Side-chain preferences of a minibinder against peptidyl-tRNA hydrolase

The target is peptidyl-tRNA hydrolase, with the sequence: MYEQAIVIRNDLKMGKGKMAAQACHASIQAFLHAQKISSSAVSGWMNEGQKKVVLKVNSEKELLEIFKNVNIEGLPCSLIRDAGRTQIEPGSLTAVGIGPEKEEKISKVKKDLKLL

The starting minibinder, of 92 residues, is: GVSEEELEKSEKSLRELVDAVEKATGEKIKFIAVFSKEGELLARSTSGDVESPEVKEKLKEFAKLEEDKDEETESGIFFIYDKEANEIVVVN

Co-folded model of the target and the binder:
């Protein structure tokens, strides 16, 4: 079973539009990374229906810790920085994308995170 | 381009993201749609119309961008250009 995990900074209190857009950005960027380093996982995920799991953290420190752990495990990933001037401080780190990859591998880095 | 069948396959996946954000914010999302820089619909969270005149006009503006950007219109539609993917995300 394959999945992609998306980790959102819930503490930023982004409105629905920015939150959804940042999450999608994280998803797309992690997918592009996965195409380069884990093409069989991408194919498996696409064939299984592209399952997404959306999780939250409550600080920049927690977000960066997840990103660090994902990189240590060698998983496809992305780190998203707000490019615009809407709703939150410009340049804020907003989201991390993880995978797609086997659920077992994703679980190593997400196991204590709560659903959004 | 992307066939109607391919759009239907990705629709559920984007709906999962929509559902999560609606739960977190308490606000409704009409759709998420992803377009190529050339304006081709690549993915959507709904079978409904995602290409209002406002969306079409803004997509033309975003097609000229060379760097990442996001913008929320006065009507509340959010746009983000992803330079690496060469794609535009629309949230309404």
């Amino acid at each position: 079973m394959y999945e992609q995990a998306i980790v959102i900074r819930n503490d930023l209190k982004m409105g629905k539009g920015k939150m959804a857009a940042q999450a999608c950005h994280a998803s797309i960027q992690a997918f592009l990374h996965a195409q380069k380093i884990s093409s069989s996982a991408v194919s498996g995920w696409m064939n299984e229906g592209q399952k997404k799991v959306v999780l939250k953290v409550n600080s920049e420190k927690e977000l960066l810790e997840i990103f660090k752990n994902v990189n240590i495990e060698g998983l496809p990933c992305s780190l998203i920085r707000d490019a615009g001037r809407t709703q939150i401080e410009p340049g804020s780190l907003t989201a991390v994308g993880i995978g797609p990859e086997k659920e077992e591998k994703i679980s190593k880095v997400k196991k204590d995170l709560k659903l959004l | 381009g992307v066939s109607e069948e391919e759009l239907e396959k990705s629709e559920k996946s984007l709906r999962e993201l929509v559902d999560a954000v609606e739960k977190a914010t308490g606000e409704k999302i009409k759709f998420i749609a992803v377009f190529s820089k050339e304006g081709e619909l690549l993915a959507r969270s709904t079978s409904g119309d995602v290409e209002s005149p406002e969306v079409k006009e803004k997509l033309k503006e975003f097609a000229k961008l060379e760097e990442d950007k996001d913008e929320e219109t006065e009507s509340g539609i959010f746009f983000i250009y992803d330079k690496e993917a060469n794609e535009i995300v629309v949230v309404n």

The site centres on a target helix running from Lys16 to Leu32, where the small side chains of Gly17, Ala20, Ala21, Ala23 and Cys24 lie among the larger Lys18, Met19 and His25. Beside it are the target's strand residues Lys52 and Val54 and loop residues Gln50 and Leu116. The binder meets this surface with its first helix, the following loop and several strands.

All structures here are predictions, and every effect on binding is judged by scoring the modelled interface, without measurement. Each mutant is built from and compared with the reference, the best design up to that point.

1. The swap L17I alters a leucine in the binder's first helix that rests against the target's Ala20, Ala23 and Cys24. The mutant outperforms the start in silico and becomes the reference. Ile17 keeps those neighbours and also reaches the target's Ile6 and Lys52, which suggests that branching nearer the backbone better fills the space between helix and strands.

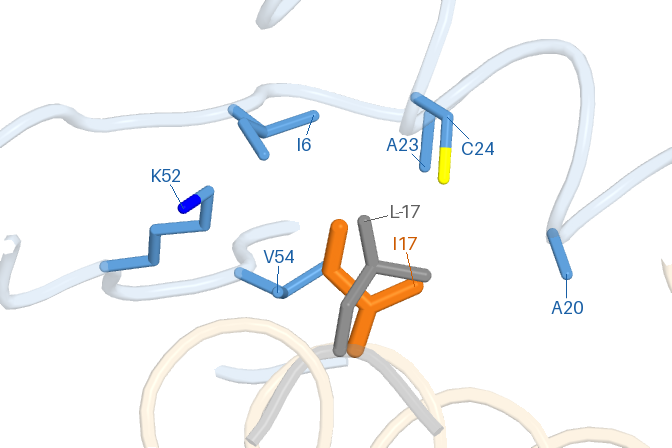
L17I, with the old side chain in gray, the new one in orange, and target residues Ile6, Ala20, Ala23, Cys24, Lys52 and Val54 in blue. The close-ups each come from a single predicted structure, whose polar contacts are dashed; only those that persist from model to model count as bonds in the text.

2. I29D puts an acid in the binder's loop, where Ile29 lies against the target's Lys16. By the model, this mutant is far less likely to bind, and it is dropped. It cannot be placed reliably on the target, so no new contacts can be read. The loop may need an aliphatic side chain to hold its shape, whatever the attraction of a nearby lysine.

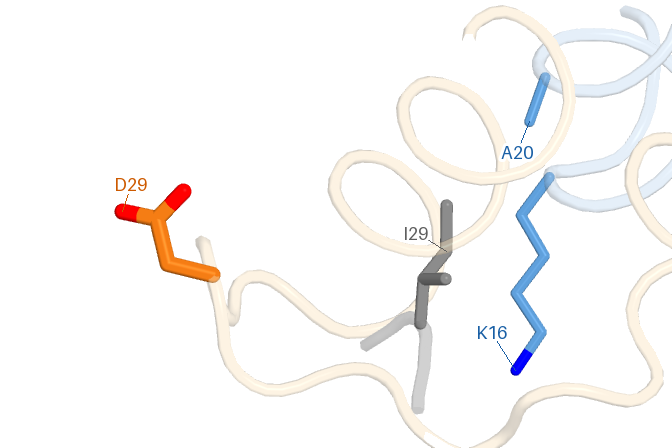
I29D laid onto the earlier design's pose, with target residues Lys16 and Ala20.

3. D70E and E72Q change the binder's third strand together. Asp70 forms a salt bridge with the target's Lys18 while lying near the target's like-charged Asp82, and Glu72 hydrogen-bonds to the target's Gln87. Predicted binding is about the same, so the reference stands. Glu70 keeps both charged neighbours and adds hydrogen bonds to the target's Gln22 and Thr86, whereas Gln72 only grazes Gln87. Gains and losses may cancel.

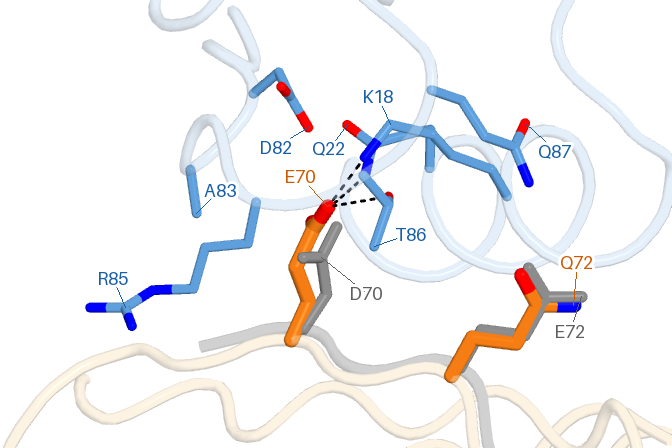
D70E and E72Q, with target residues including Lys18, Gln22, Asp82, Thr86 and Gln87.

4. I29Y replaces the binder's loop isoleucine, next to the target's Lys16, with an aromatic residue. The swap is expected to hurt greatly and is not kept. Tyr29 still touches Lys16, but the binder's Val21 no longer does, and more distant contacts with the target's His25 and Lys36 disappear. The ring plausibly disturbs the binder's own packing and, through it, the wider interface.

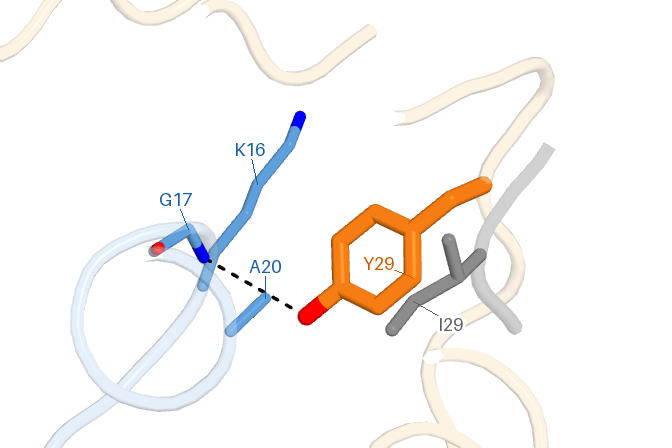
I29Y beside the target's Lys16, Gly17 and Ala20.

5. A24I enlarges an alanine late in the binder's first helix that touches the target's Leu116. In silico the mutant is level with the reference, which is retained. Ile24 reaches the target's Met19 as well as Leu116, while Leu116 trades contact with the binder's Ala20 for its Lys23. There seems to be room here, but little reward for filling it.

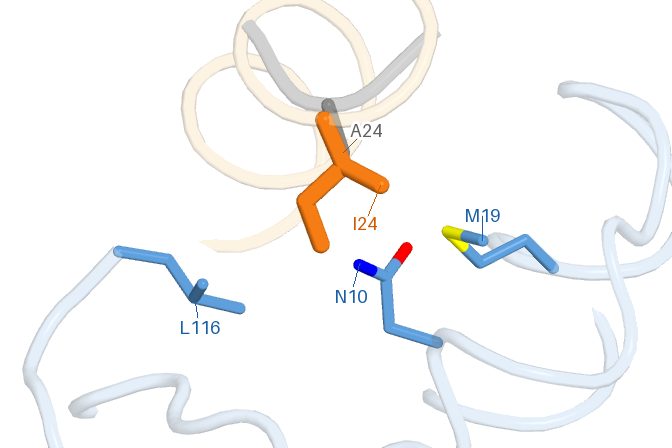
A24I with the target's Asn10, Met19 and Leu116.

6. One turn earlier, A20I makes the same swap at a binder alanine facing the target's Val54 and Leu116. This mutant underperforms severely in silico and is set aside. Ile20 keeps both partners, but the binder's Ser13 loses the target's Gln50, and its Ile17 loses the target's Ile6. The added bulk probably props the helix away from the surface.

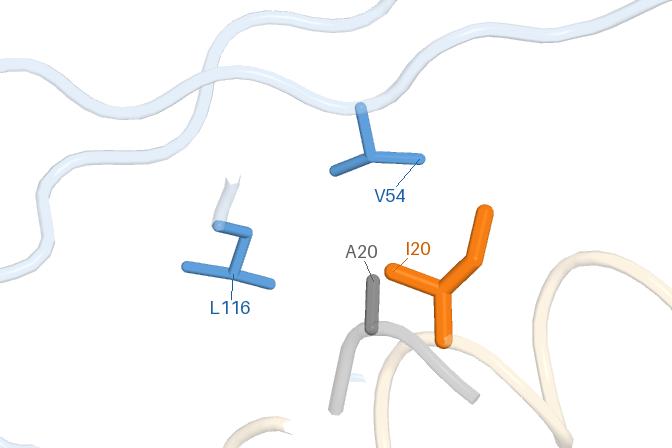
A20I with the target's Val54 and Leu116.

7. S13A removes a hydroxyl from the binder's first helix, where Ser13 touches the target's Gln50 and hydrogen-bonds to its backbone and to the target's Lys52. The model makes the mutant less likely to bind, so serine stays. Ala13 remains against Gln50 without the hydrogen bonds, whose loss is the likely cost.

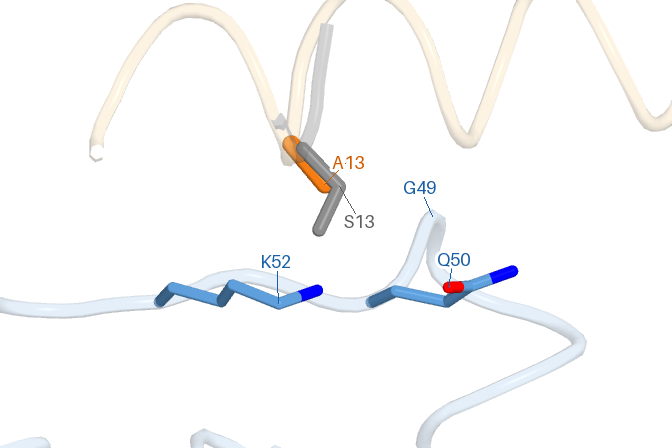
S13A near the target's Gly49, Gln50 and Lys52.

8. I17Y and A24L both add bulk to the binder's helix. Ile17 sits among the target's Ile6, Ala20, Ala23, Cys24 and Lys52, and Ala24 meets the target's Leu116. Together the swaps are expected to hurt badly, and neither is kept. Tyr17 contacts Cys24, Lys52 and Val54 of the target but loses the rest, Leu24 stays on Leu116, and the binder's Ser13 parts from the target's Gln50. An oversized ring is the likelier cause, given that position 24 tolerates isoleucine, but the swaps are not tested apart.

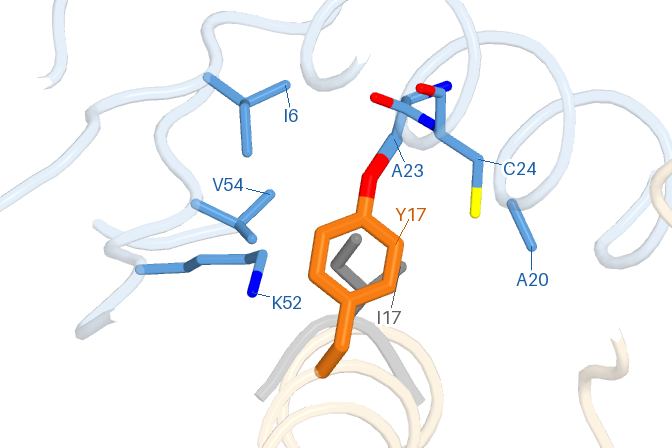
I17Y among the target's Ile6, Ala20, Ala23, Cys24, Lys52 and Val54.

9. S13D puts a carboxylate in place of the binder hydroxyl that bonds to the target's Lys52 and Gln50 backbone. Binding becomes far less likely, by the model, and the reference holds. Asp13 touches Gln50 but makes neither hydrogen bond and no salt bridge to Lys52. A charged aspartate cannot donate a hydrogen bond as serine can, and burying its unpaired charge may add a penalty.

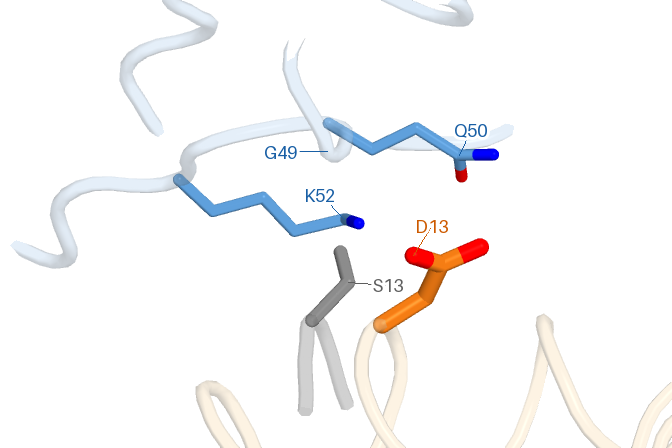
S13D with the target's Gly49, Gln50 and Lys52.

10. S13Y changes the same binder serine, partner of the target's Gln50 and Lys52, and K28Q changes a loop lysine whose backbone hydrogen-bonds to the target's Lys16. The pair underperforms by a wide margin in silico and is discarded. The binder shifts: Tyr13 bonds to the target's Ser27 and lies against its Trp45, Gln50 and Lys52, while Ile17 loses the target's Ile6 and Ala23. Gln28 finds no stable partner. Accommodating the ring may unseat the helix, though K28Q could share the blame.

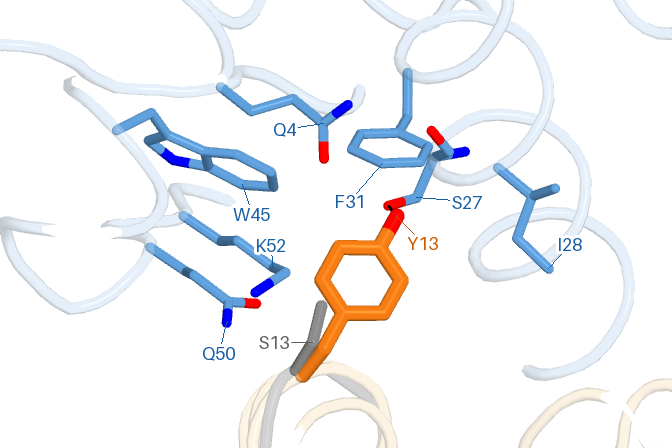
S13Y, with the old binder laid onto the new pose and target residues including Ser27, Trp45, Gln50 and Lys52.

11. T25S trims a binder helix residue that contacts the target's Lys16 and Met19, and D70G removes the strand aspartate that pairs with the target's Lys18 near the target's Asp82. The mutant is more likely to bind, by the model, and both swaps enter the reference. Ser25 only brushes Lys16, as Gly70 does the target's Ala83. Elsewhere some contacts lapse, but the binder's Glu27 gains a salt bridge to Lys16, and its Ile32 and Val34 meet the target's Ala20 and Ile28, respectively. The first strand may settle closer, although this mutant alone cannot credit either swap.

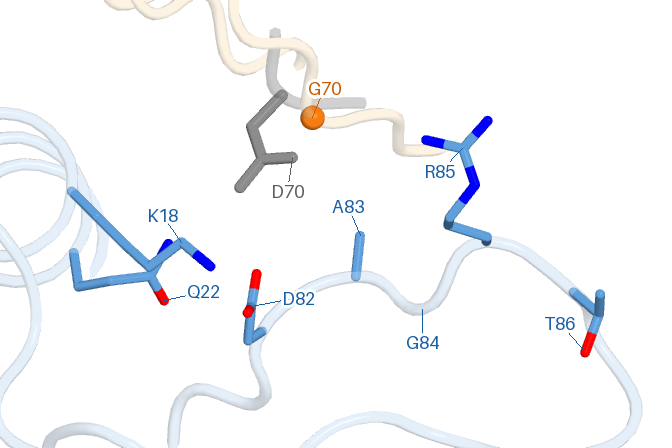
D70G with target residues including Lys18, Asp82 and Ala83.

12. E16D and A20G shorten two binder helix residues: Glu16, which touches the target's Lys52 and bonds to its backbone, and Ala20, which meets the target's Val54. The combination is expected to hurt and is not carried forward. Asp16 preserves the Lys52 contacts, but Gly20 loses Val54 and scarcely reaches the target's Leu116. Lost packing and glycine's poor helix propensity are plausible causes, though E16D may contribute.

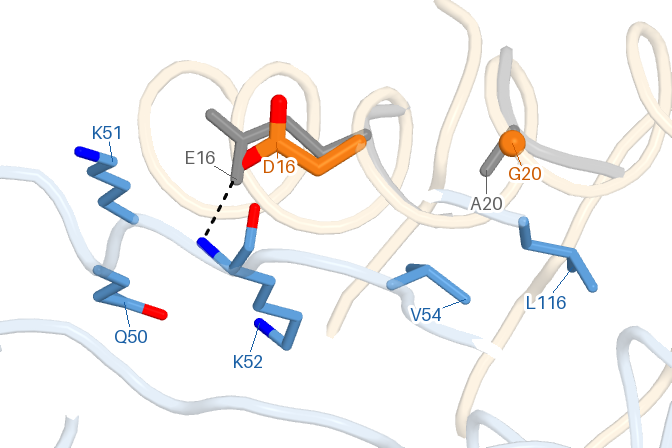
E16D and A20G with target residues including Lys52, Val54 and Leu116.

13. G70D restores the binder's aspartate where glycine makes glancing contact with the target's Ala83, leaving Ser25 in place. The mutant underperforms in silico, so Gly70 stays. Asp70 regains the salt bridge to the target's Lys18 and bonds to the backbone of its Gly84, but again lies near the target's Asp82, and the binder's Ile32 loses the target's Ala20. This isolates a benefit of glycine over aspartate, whose polar contacts may not repay the cost of fitting it here.

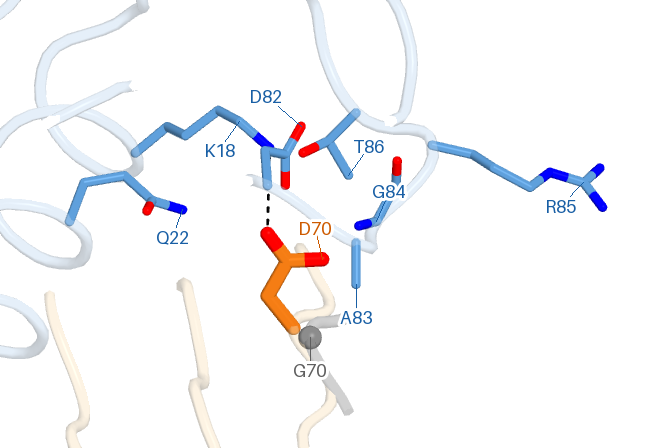
G70D with target residues including Lys18, Asp82, Ala83 and Gly84.

14. I80S places a small polar residue on the binder's fourth strand, where isoleucine lies against the target's Ala21 and His25. The swap is expected to help, and the mutant becomes the reference. Ser80 stays against His25 and now hydrogen-bonds to it, while the binder's Asp82 gives up its own bond to that histidine and its Phe78 gains Ala21. A compact hydroxyl appears to suit the imidazole better than a bulky hydrocarbon does.

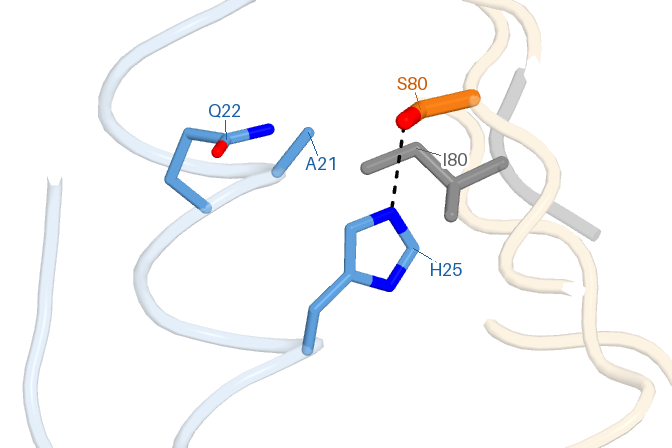
I80S with the target's Ala21, Gln22 and His25.

15. E27Q neutralises a binder loop glutamate that lies alongside the target's Lys16. The model finds little difference, and the reference is unchanged. Gln27 makes the same contact, suggesting that the negative charge matters little here.

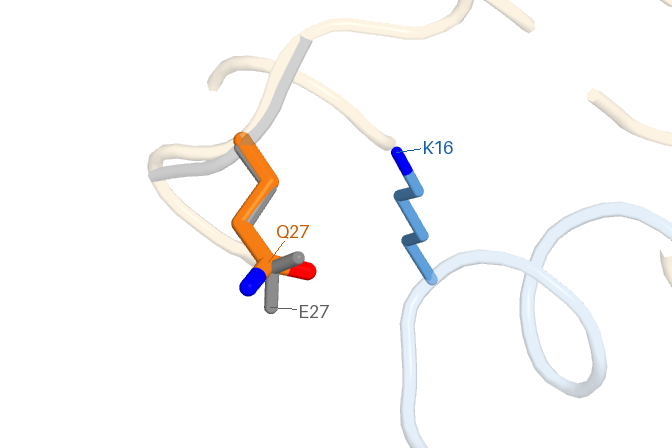
E27Q beside the target's Lys16.

16. G70E adds a long acid where the binder's glycine skims the target's Ala83, and V89I enlarges a fifth-strand valine that covers the target's Ala21, Cys24 and His25. The mutant is about as likely to bind as the reference, by the model, and is not adopted. Glu70 forms a salt bridge with the target's Lys18, and Ile89 keeps the valine's partners, while the binder's Ser80 loses its close packing with His25. The swaps may each be neutral or may offset one another.

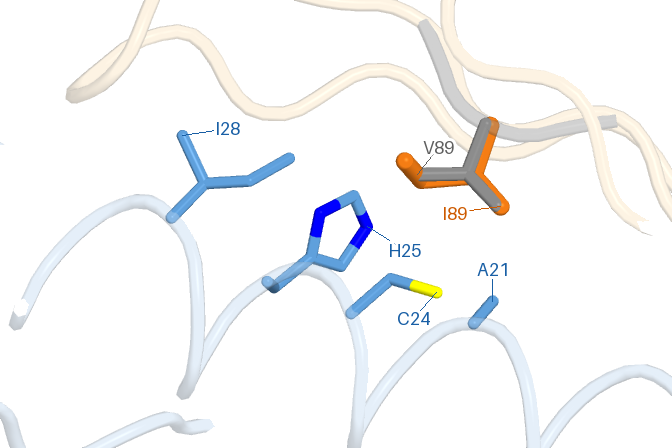
V89I with the target's Ala21, Cys24, His25 and Ile28.

17. K23R exchanges one base for another in the binder's helix, where Lys23 has only marginal contact with the target's Leu116. The swap is expected neither to help nor to hurt, and lysine is retained. Arg23 has no lasting contact with the target, consistent with a position that mostly faces solvent.

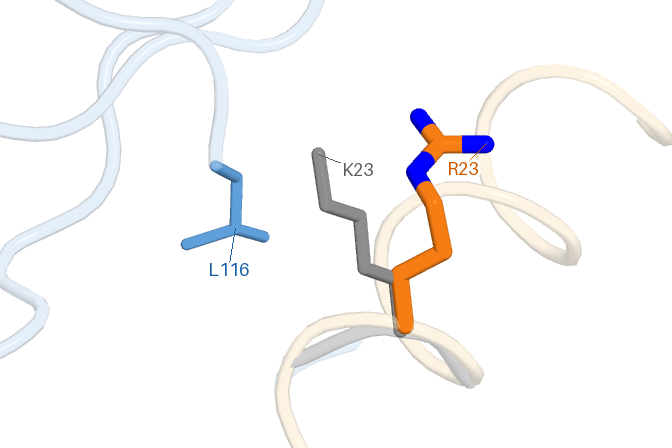
K23R near the target's Leu116.

The best design of the series is mutant 14, which carries L17I, T25S, D70G and I80S. It far outperforms the start in silico, and its interface is predicted with confidence. Its sequence is: GVSEEELEKSEKSLREIVDAVEKASGEKIKFIAVFSKEGELLARSTSGDVESPEVKEKLKEFAKLEEDKGEETESGIFFSYDKEANEIVVVN

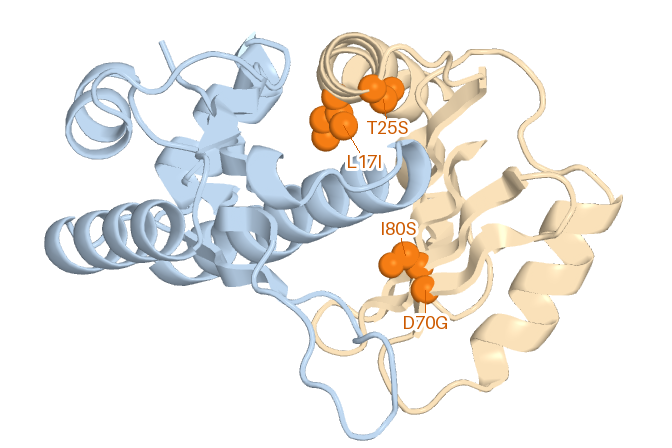
The whole final complex, with the target in pale blue, the binder in pale orange, and the side chains that differ from the start as orange spheres.

Against this target, the predictions favor a closely seated helix with compact side chains. Binder position 13 prefers serine, which bonds to the target's Gln50 and Lys52; alanine is expected to hurt there, and aspartate much more. Position 17 prefers isoleucine, between the target's helix and strands, and position 20 alanine, against the target's Val54 and Leu116. The binder's Glu16 and Val21 complete this face, while its positions 23, 24 and 27 accept arginine, isoleucine and glutamine, respectively, without predicted gain.

On the binder's strands, the predictions favor serine at 80, to bond with the target's His25, and glycine over aspartate at 70, despite the lost salt bridge. The binder's hydrophobic Ile32, Val34, Phe78, Val89 and Val91 cover the target helix, although none is varied alone. The changes to avoid, by the model, are aspartate or tyrosine in place of the binder's Ile29, a negative charge at 13 and bulk at 20. Tyrosine at 13 or 17 and glycine at 20 also look unfavorable, though each appears only alongside another swap.